The binder covers a mostly helical surface of a DUF86 domain-containing protein from Micrococcales. A helix near the start of the chain and another near its end present a mix of hydrophobic and charged side chains, with a loop at the edge of the site.

Target sequence: MSEDRSSPSEVVEALRRALAQCQHITGVGQSRFMSEDLDGQVLRLAGERLIITVQAALDDLSMPFLDANADLPFHLVRGMRNRLAHGYDDIDPAIVWATLAGRLPDFIVEVTRRLEVQS

Starting nanobody (VHH) sequence: QVQLQESGGGLVQAGGSLRLSCAASGRDFIINELGWYRQAPGKERELVATIGRAGMINYADSVRGRFTIARDNAKNTVYLQMNSLNPEDTAVYYCNAYALKIGTVGLYNYWGQGTQVTVSS

Numbering runs sequentially along each chain and follows no antibody scheme. At the outset, the nanobody's CDR1 loop lay against target Gln23 and Val109, CDR2 gathered around target Asp106, and CDR3 reached across both helices. The structures were computed rather than measured, so read every effect on binding as a prediction.

## Variant 1: N58K

With N58K, the binder was predicted to bind less strongly than the starting design. In CDR2, Asn58 had hydrogen-bonded to target Glu110 and Arg114. The variant could not be placed reliably on the target. Lysine might pair with the glutamate, but it would also bring positive charge near the arginine, which may have been the greater cost.

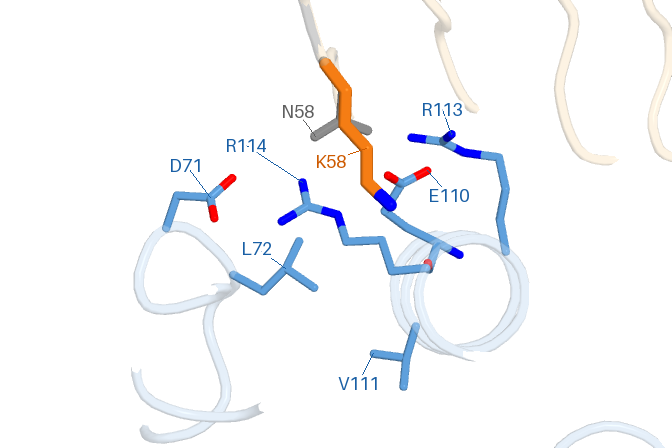
N58K overlaid on the earlier pose near target Glu110 and Arg114, with the old side chain gray, the new one orange and target residues blue. Throughout, dashed lines are the polar contacts of just the one model drawn; only those that persist from model to model count as bonds in the text.

## Variant 2: R53N

Carrying R53N, the nanobody was expected to be a weaker binder than the starting design. Arg53 in CDR2 had hydrogen-bonded to target Asp106 through its backbone, which asparagine could also do. No dependable pose emerged, and the contacts did not explain the decline.

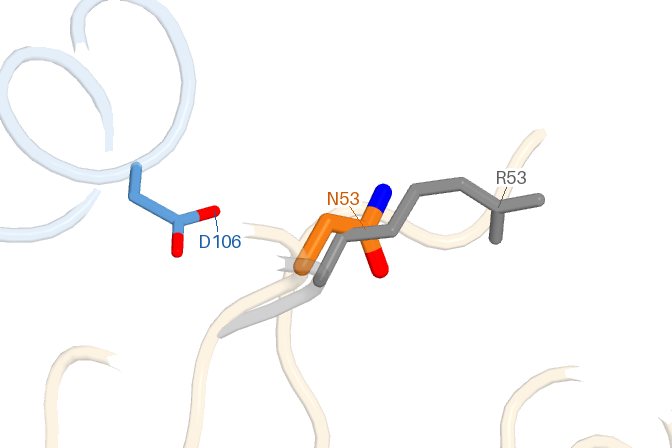
R53N overlaid on the earlier pose beside target Asp106.

## Variant 3: L107M

For L107M, predicted binding was much lower. Leu107 in CDR3 had rested against target Arg16 and Leu19, whereas the variant's placement was uncertain. Methionine is also hydrophobic, but it is unbranched and more flexible, so this patch may have depended on leucine's shape.

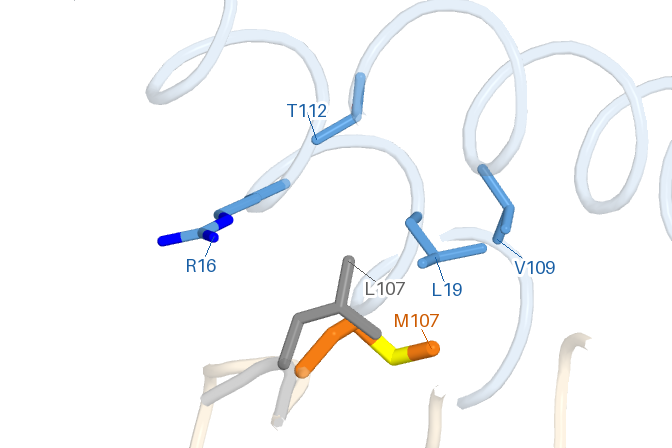
L107M on the earlier pose, near target Arg16 and Leu19.

## Variant 4: Y98W

Changed by Y98W, the binder was predicted to bind far less strongly. Tyr98 in CDR3 had lain against target Val109 and Arg113 while hydrogen-bonding to Glu116. The variant had no trustworthy pose. Tryptophan remains aromatic but is bulkier and lacks the hydroxyl, and either difference could have spoiled the fit.

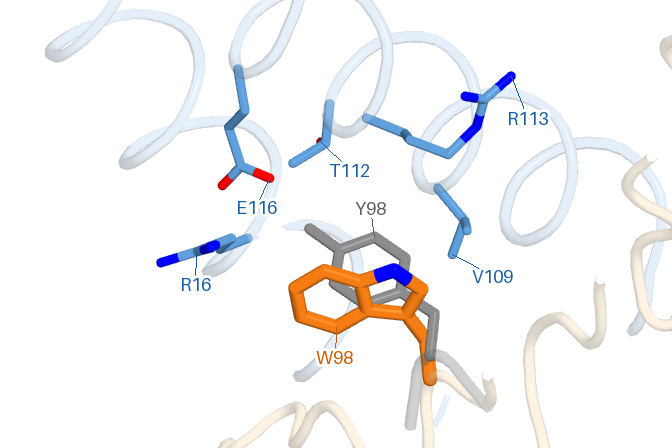
Y98W on the earlier pose, among target Val109, Arg113 and Glu116.

## Variant 5: G52D

With G52D, the nanobody was modelled as a much weaker binder. Gly52 in CDR2 had only grazed target Asp106, and the new complex was left uncertain. Aspartate could repel that acidic neighbour, although simply adding a side chain might also have crowded the loop.

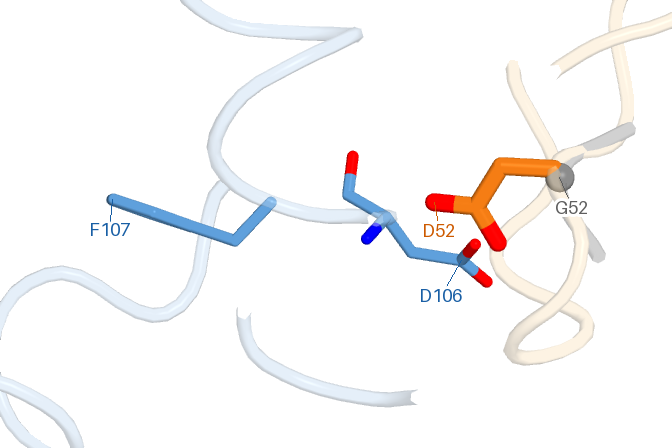
G52D on the earlier pose, beside target Asp106 and Phe107.

## Variant 6: L107E

Computed binding fell sharply for L107E. A glutamate in this CDR3 position could in principle pair with target Arg16, but no reliable pose supported that idea. Replacing leucine probably removed useful packing and put a charge beside the target's nonpolar Leu19.

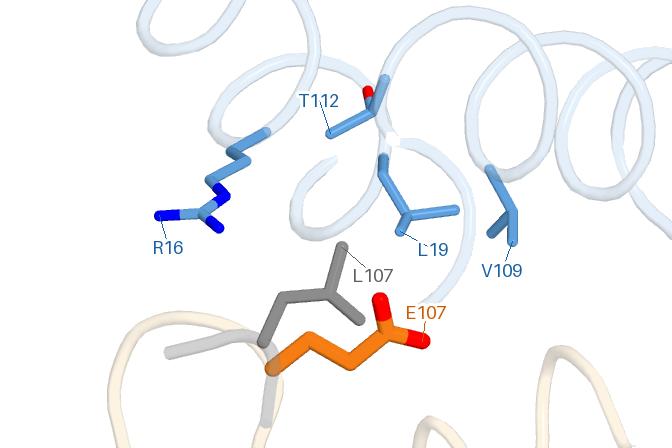
L107E superimposed on the earlier pose near target Arg16 and Leu19.

## Variant 7: N32T

After the N32T change, the binder was expected to bind far less strongly. Asn32 in CDR1 had sat against target Val109, and the threonine's contacts could not be assigned with confidence. Threonine branches close to the backbone and may have been unable to reproduce asparagine's fit or its support of the loop.

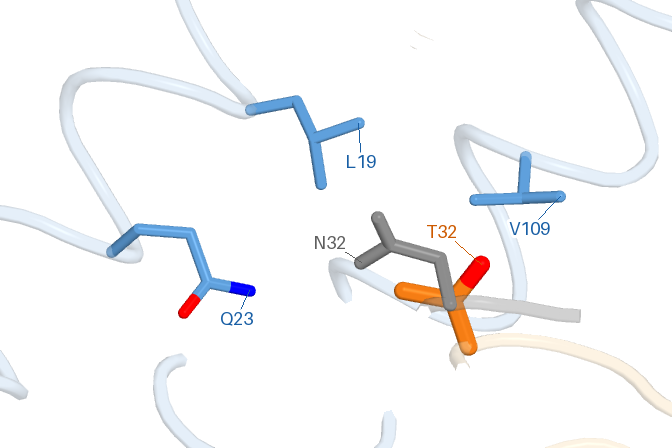
N32T with target Leu19, Gln23 and Val109.

## Variant 8: G52A

Carrying G52A, the nanobody was predicted to be a far weaker binder. Glycine's light contact with target Asp106 again gave way to an uncertain pose. Alanine adds only a methyl group, so charge could not explain both results at this position. More likely, CDR2 needed glycine's small size or its unusual backbone freedom.

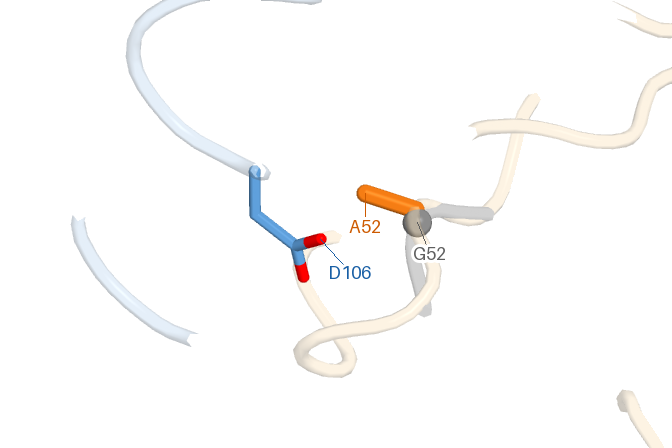
G52A superimposed on the earlier pose beside target Asp106.

## Variant 9: L107F

For L107F, modelled binding was lower. No convincing arrangement replaced leucine's packing against target Arg16 and Leu19. Phenylalanine cost less than methionine or glutamate, perhaps because its ring could keep some nonpolar contact, but hydrophobicity alone appeared insufficient here.

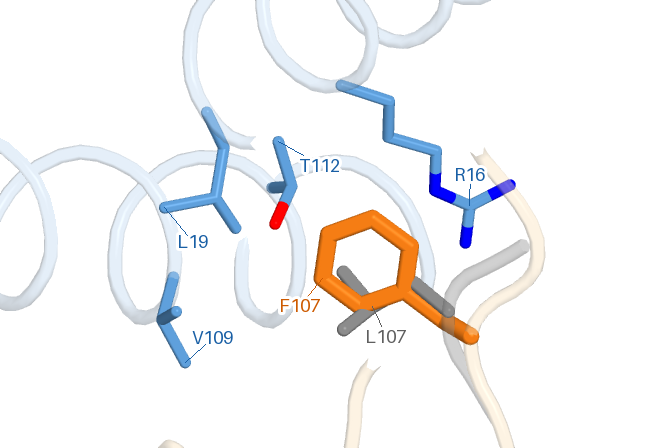
L107F with target Arg16, Leu19, Val109 and Thr112.

## Variant 10: Y98D

With Y98D, the binder was predicted to hold the target far less strongly, so the starting design remained the best design so far. The variant's pose was unresolved. Aspartate removed the ring that had covered target Val109 and Arg113, and it might also repel Glu116. Together with Y98W, this suggested that tyrosine's combination of ring and hydroxyl suited the site.

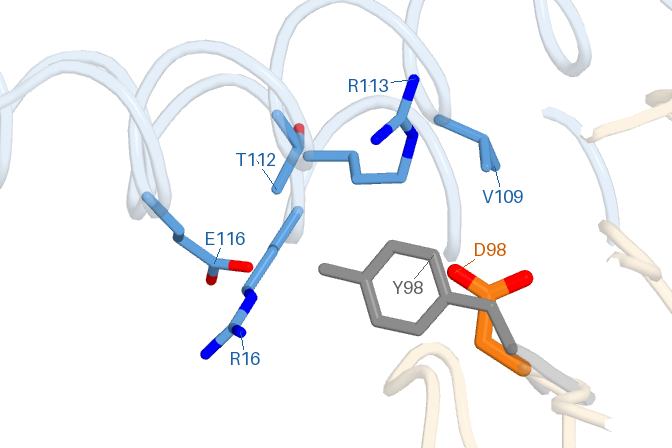
Y98D on the earlier pose, near target Val109, Arg113 and Glu116.

## Variant 11: R53Y

Carrying R53Y, the nanobody was expected to be a stronger binder, and it became the best design so far. Tyr53 kept the backbone hydrogen bond to target Asp106, so the contacts offered no explanation. Since asparagine had fared worse, removing the positive charge was probably not enough by itself; the ring may have helped CDR2 hold its shape.

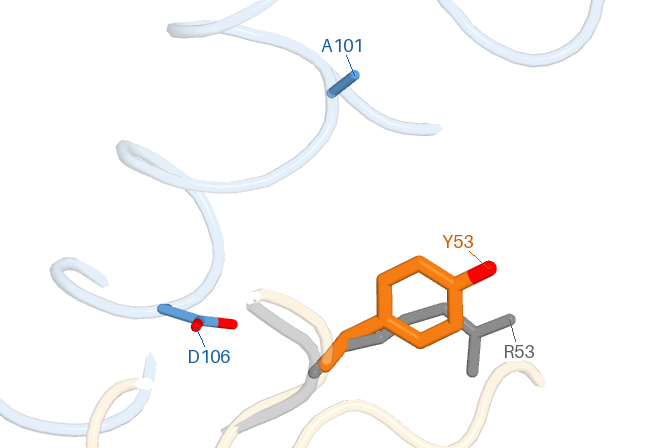
R53Y with target Ala101 and Asp106.

## Variant 12: N58F

For N58F, added on top of R53Y, predicted binding was about steady, and the change was not kept. Phe58 exchanged the hydrogen bonds to target Glu110 and Arg114 for packing against Asp71, Leu72 and Glu110, while binder Met56 lost contact with that glutamate. The gains and losses plausibly cancelled.

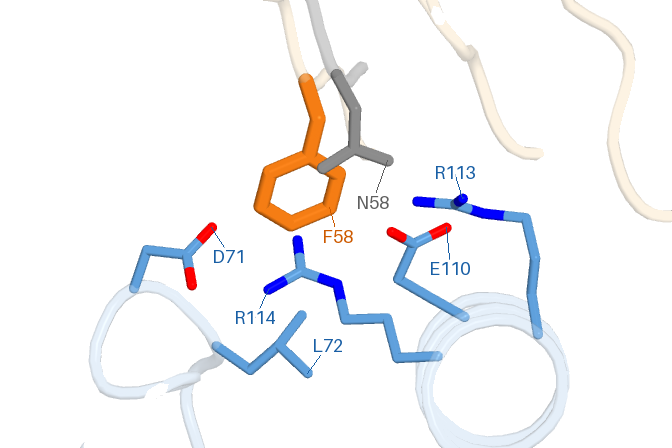
N58F with target Asp71, Leu72, Glu110 and Arg114.

## Variant 13: T50Y

Changed by T50Y, the binder was predicted to bind far less strongly than the best design so far. Thr50 in CDR2 had scarcely reached target Glu110 and Arg113, whereas tyrosine packed against and hydrogen-bonded to both. In CDR3, however, Leu100 lost contact with target Ala20, and Leu107 with target Arg16. The large ring may have improved its own surroundings at the expense of the wider fit.

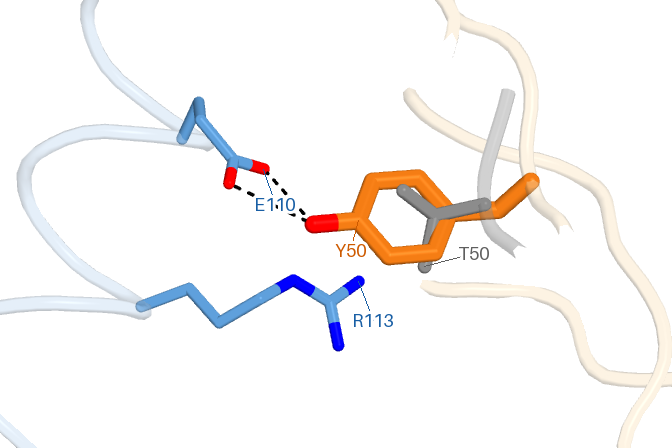
T50Y with target Glu110 and Arg113.

## Variant 14: V105I

With V105I, the nanobody was modelled as much the same a binder as the best design so far, and valine stayed. Val105 in CDR3 had touched target Arg17, and isoleucine reached Arg16 as well. A little extra contact with a flexible arginine side chain was apparently worth little.

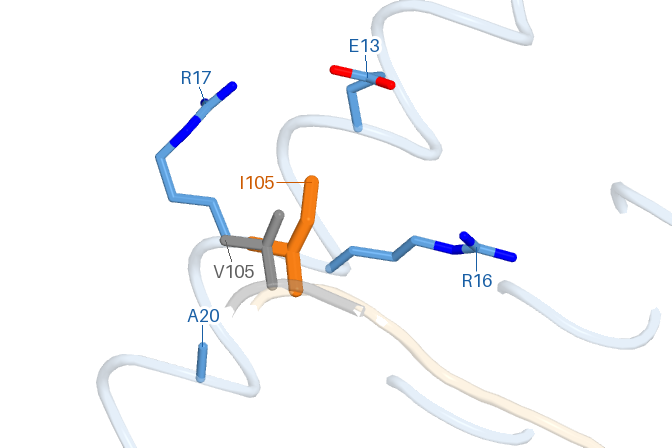
V105I with target Glu13, Arg16, Arg17 and Ala20.

## Variant 15: E33L

Predicted binding was higher for E33L, which was carried forward with R53Y. Glu33 in CDR1 had packed against target Val109 and formed a salt bridge with Arg113, but it also sat close to the negatively charged Glu110. Leucine kept the packing and shed both charge interactions. Relief from repulsion, and from the cost of stripping water off a carboxylate, probably outweighed the lost salt bridge.

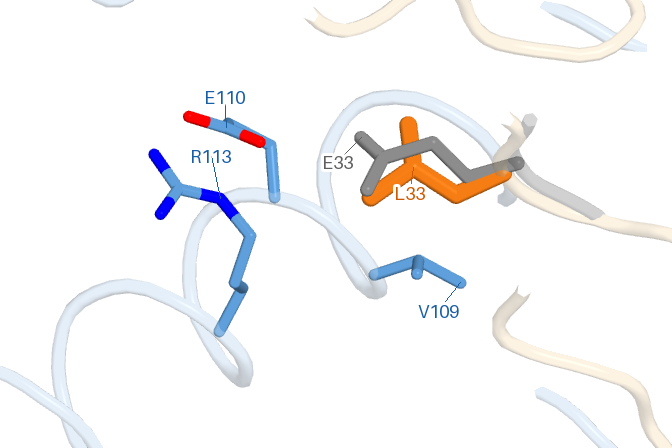
E33L with target Val109, Glu110 and Arg113.

## Variant 16: A54N

With A54N added, the binder was predicted to bind more strongly, and the change joined E33L/R53Y. Like alanine, Asn54 in CDR2 touched target Gly102 and made a backbone hydrogen bond to Asp106. It also hydrogen-bonded to the target backbone at Ala101 and Gly102, which likely anchored the loop. Elsewhere, binder Leu33 and Thr50 settled against target Arg113, while binder Asn58 lost its bond to target Glu110.

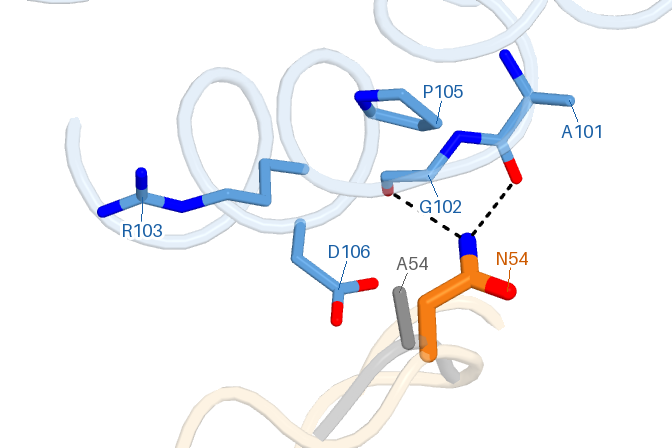
A54N with target Ala101, Gly102 and Asp106.

## Variant 17: N54S

Carrying N54S, the nanobody was expected to be a far weaker binder than the best design so far. Serine kept the contacts with target Gly102 and added a hydrogen bond to Asp106, but it no longer bonded to Ala101. Binder Leu33 and Thr50 also lost their packing against target Arg113. Asparagine's longer reach therefore seemed to matter more than polarity alone.

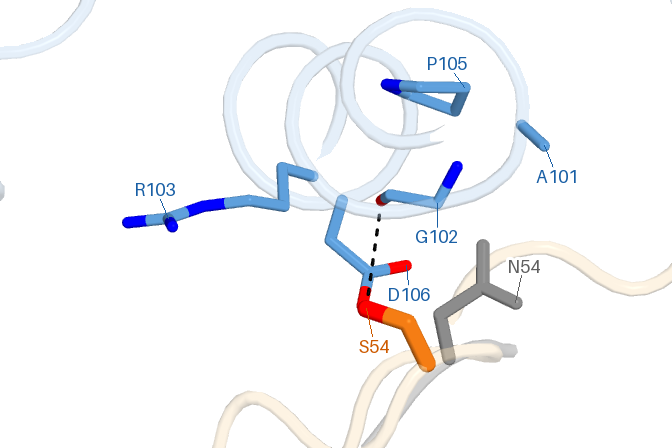
N54S with target Ala101, Gly102 and Asp106.

## Variant 18: N32G

For N32G, computed binding was much lower. Asn32 had leaned on target Val109, but glycine made no persistent contact and the nanobody shifted on the target. With the earlier threonine result, this suggested that asparagine helped to seat CDR1, despite its modest direct contact.

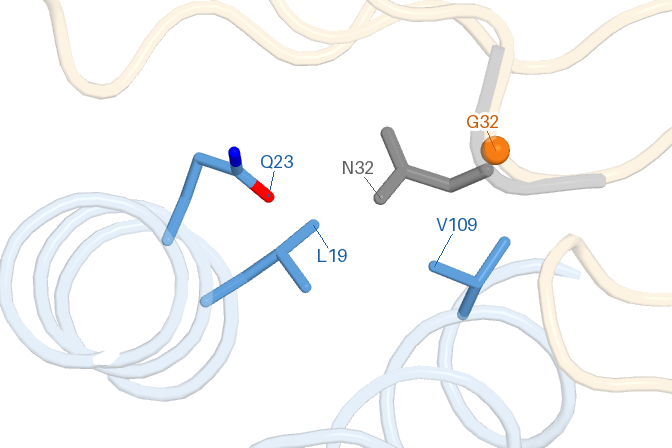
N32G with target Leu19, Gln23 and Val109.

## Variant 19: T50P

After the T50P change, the binder was predicted to bind far less strongly. Thr50 by now rested against target Arg113, and the proline variant could not be positioned with confidence. Proline restricts the backbone and lacks an amide hydrogen, so it may have distorted the strand leading into the CDR2 loop.

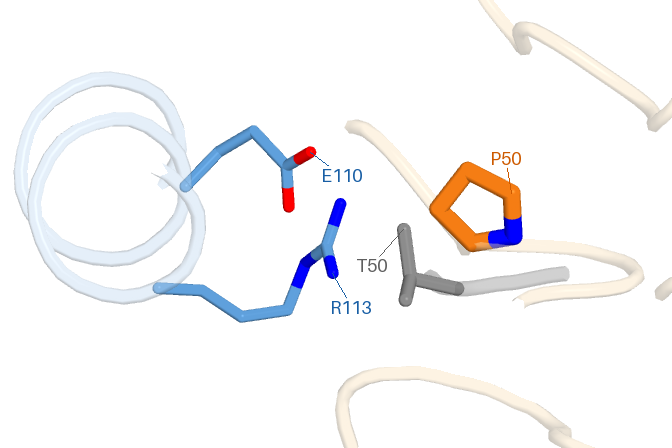
T50P on the earlier pose, near target Glu110 and Arg113.

## The final design

The best design overall carried E33L/R53Y/A54N. It was predicted to bind far more strongly than the starting nanobody, and its interface was modelled with confidence.

Final sequence: QVQLQESGGGLVQAGGSLRLSCAASGRDFIINLLGWYRQAPGKERELVATIGYNGMINYADSVRGRFTIARDNAKNTVYLQMNSLNPEDTAVYYCNAYALKIGTVGLYNYWGQGTQVTVSS

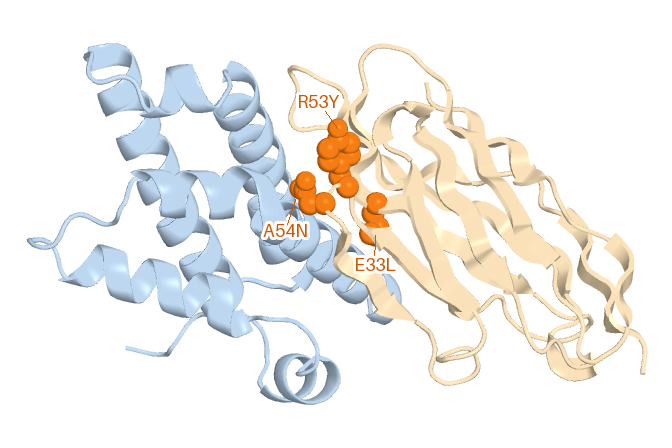
The whole final complex, with the target pale blue, the binder pale orange and the E33L/R53Y/A54N side chains as orange spheres.

## What this target wants from a binder

The predictions favored a CDR2 whose backbone, from binder position 53 to 56, hydrogen-bonded to target Asp106. That loop did best with glycine at 52, tyrosine at 53 and an asparagine at 54 long enough to reach the target backbone at Ala101 and Gly102.

Around target Val109 and Arg113, they favored asparagine at binder position 32, nonpolar leucine over glutamate at 33, and tyrosine at 98, which also bonded to target Glu116. On the other helix, binder Leu107 suited target Arg16 and Leu19 better than any replacement tried. Binder Ile30, Tyr37, Leu47, Gly55, Met56 and Leu100 also made contacts but were never varied.

There was some freedom at binder position 105, which accepted isoleucine, and at 58, which accepted phenylalanine but not lysine. The predictions argued against adding a side chain at 52, placing a large ring or proline at 50, shortening Asn54, and assuming that a chemically similar residue could stand in at 32, 98 or 107.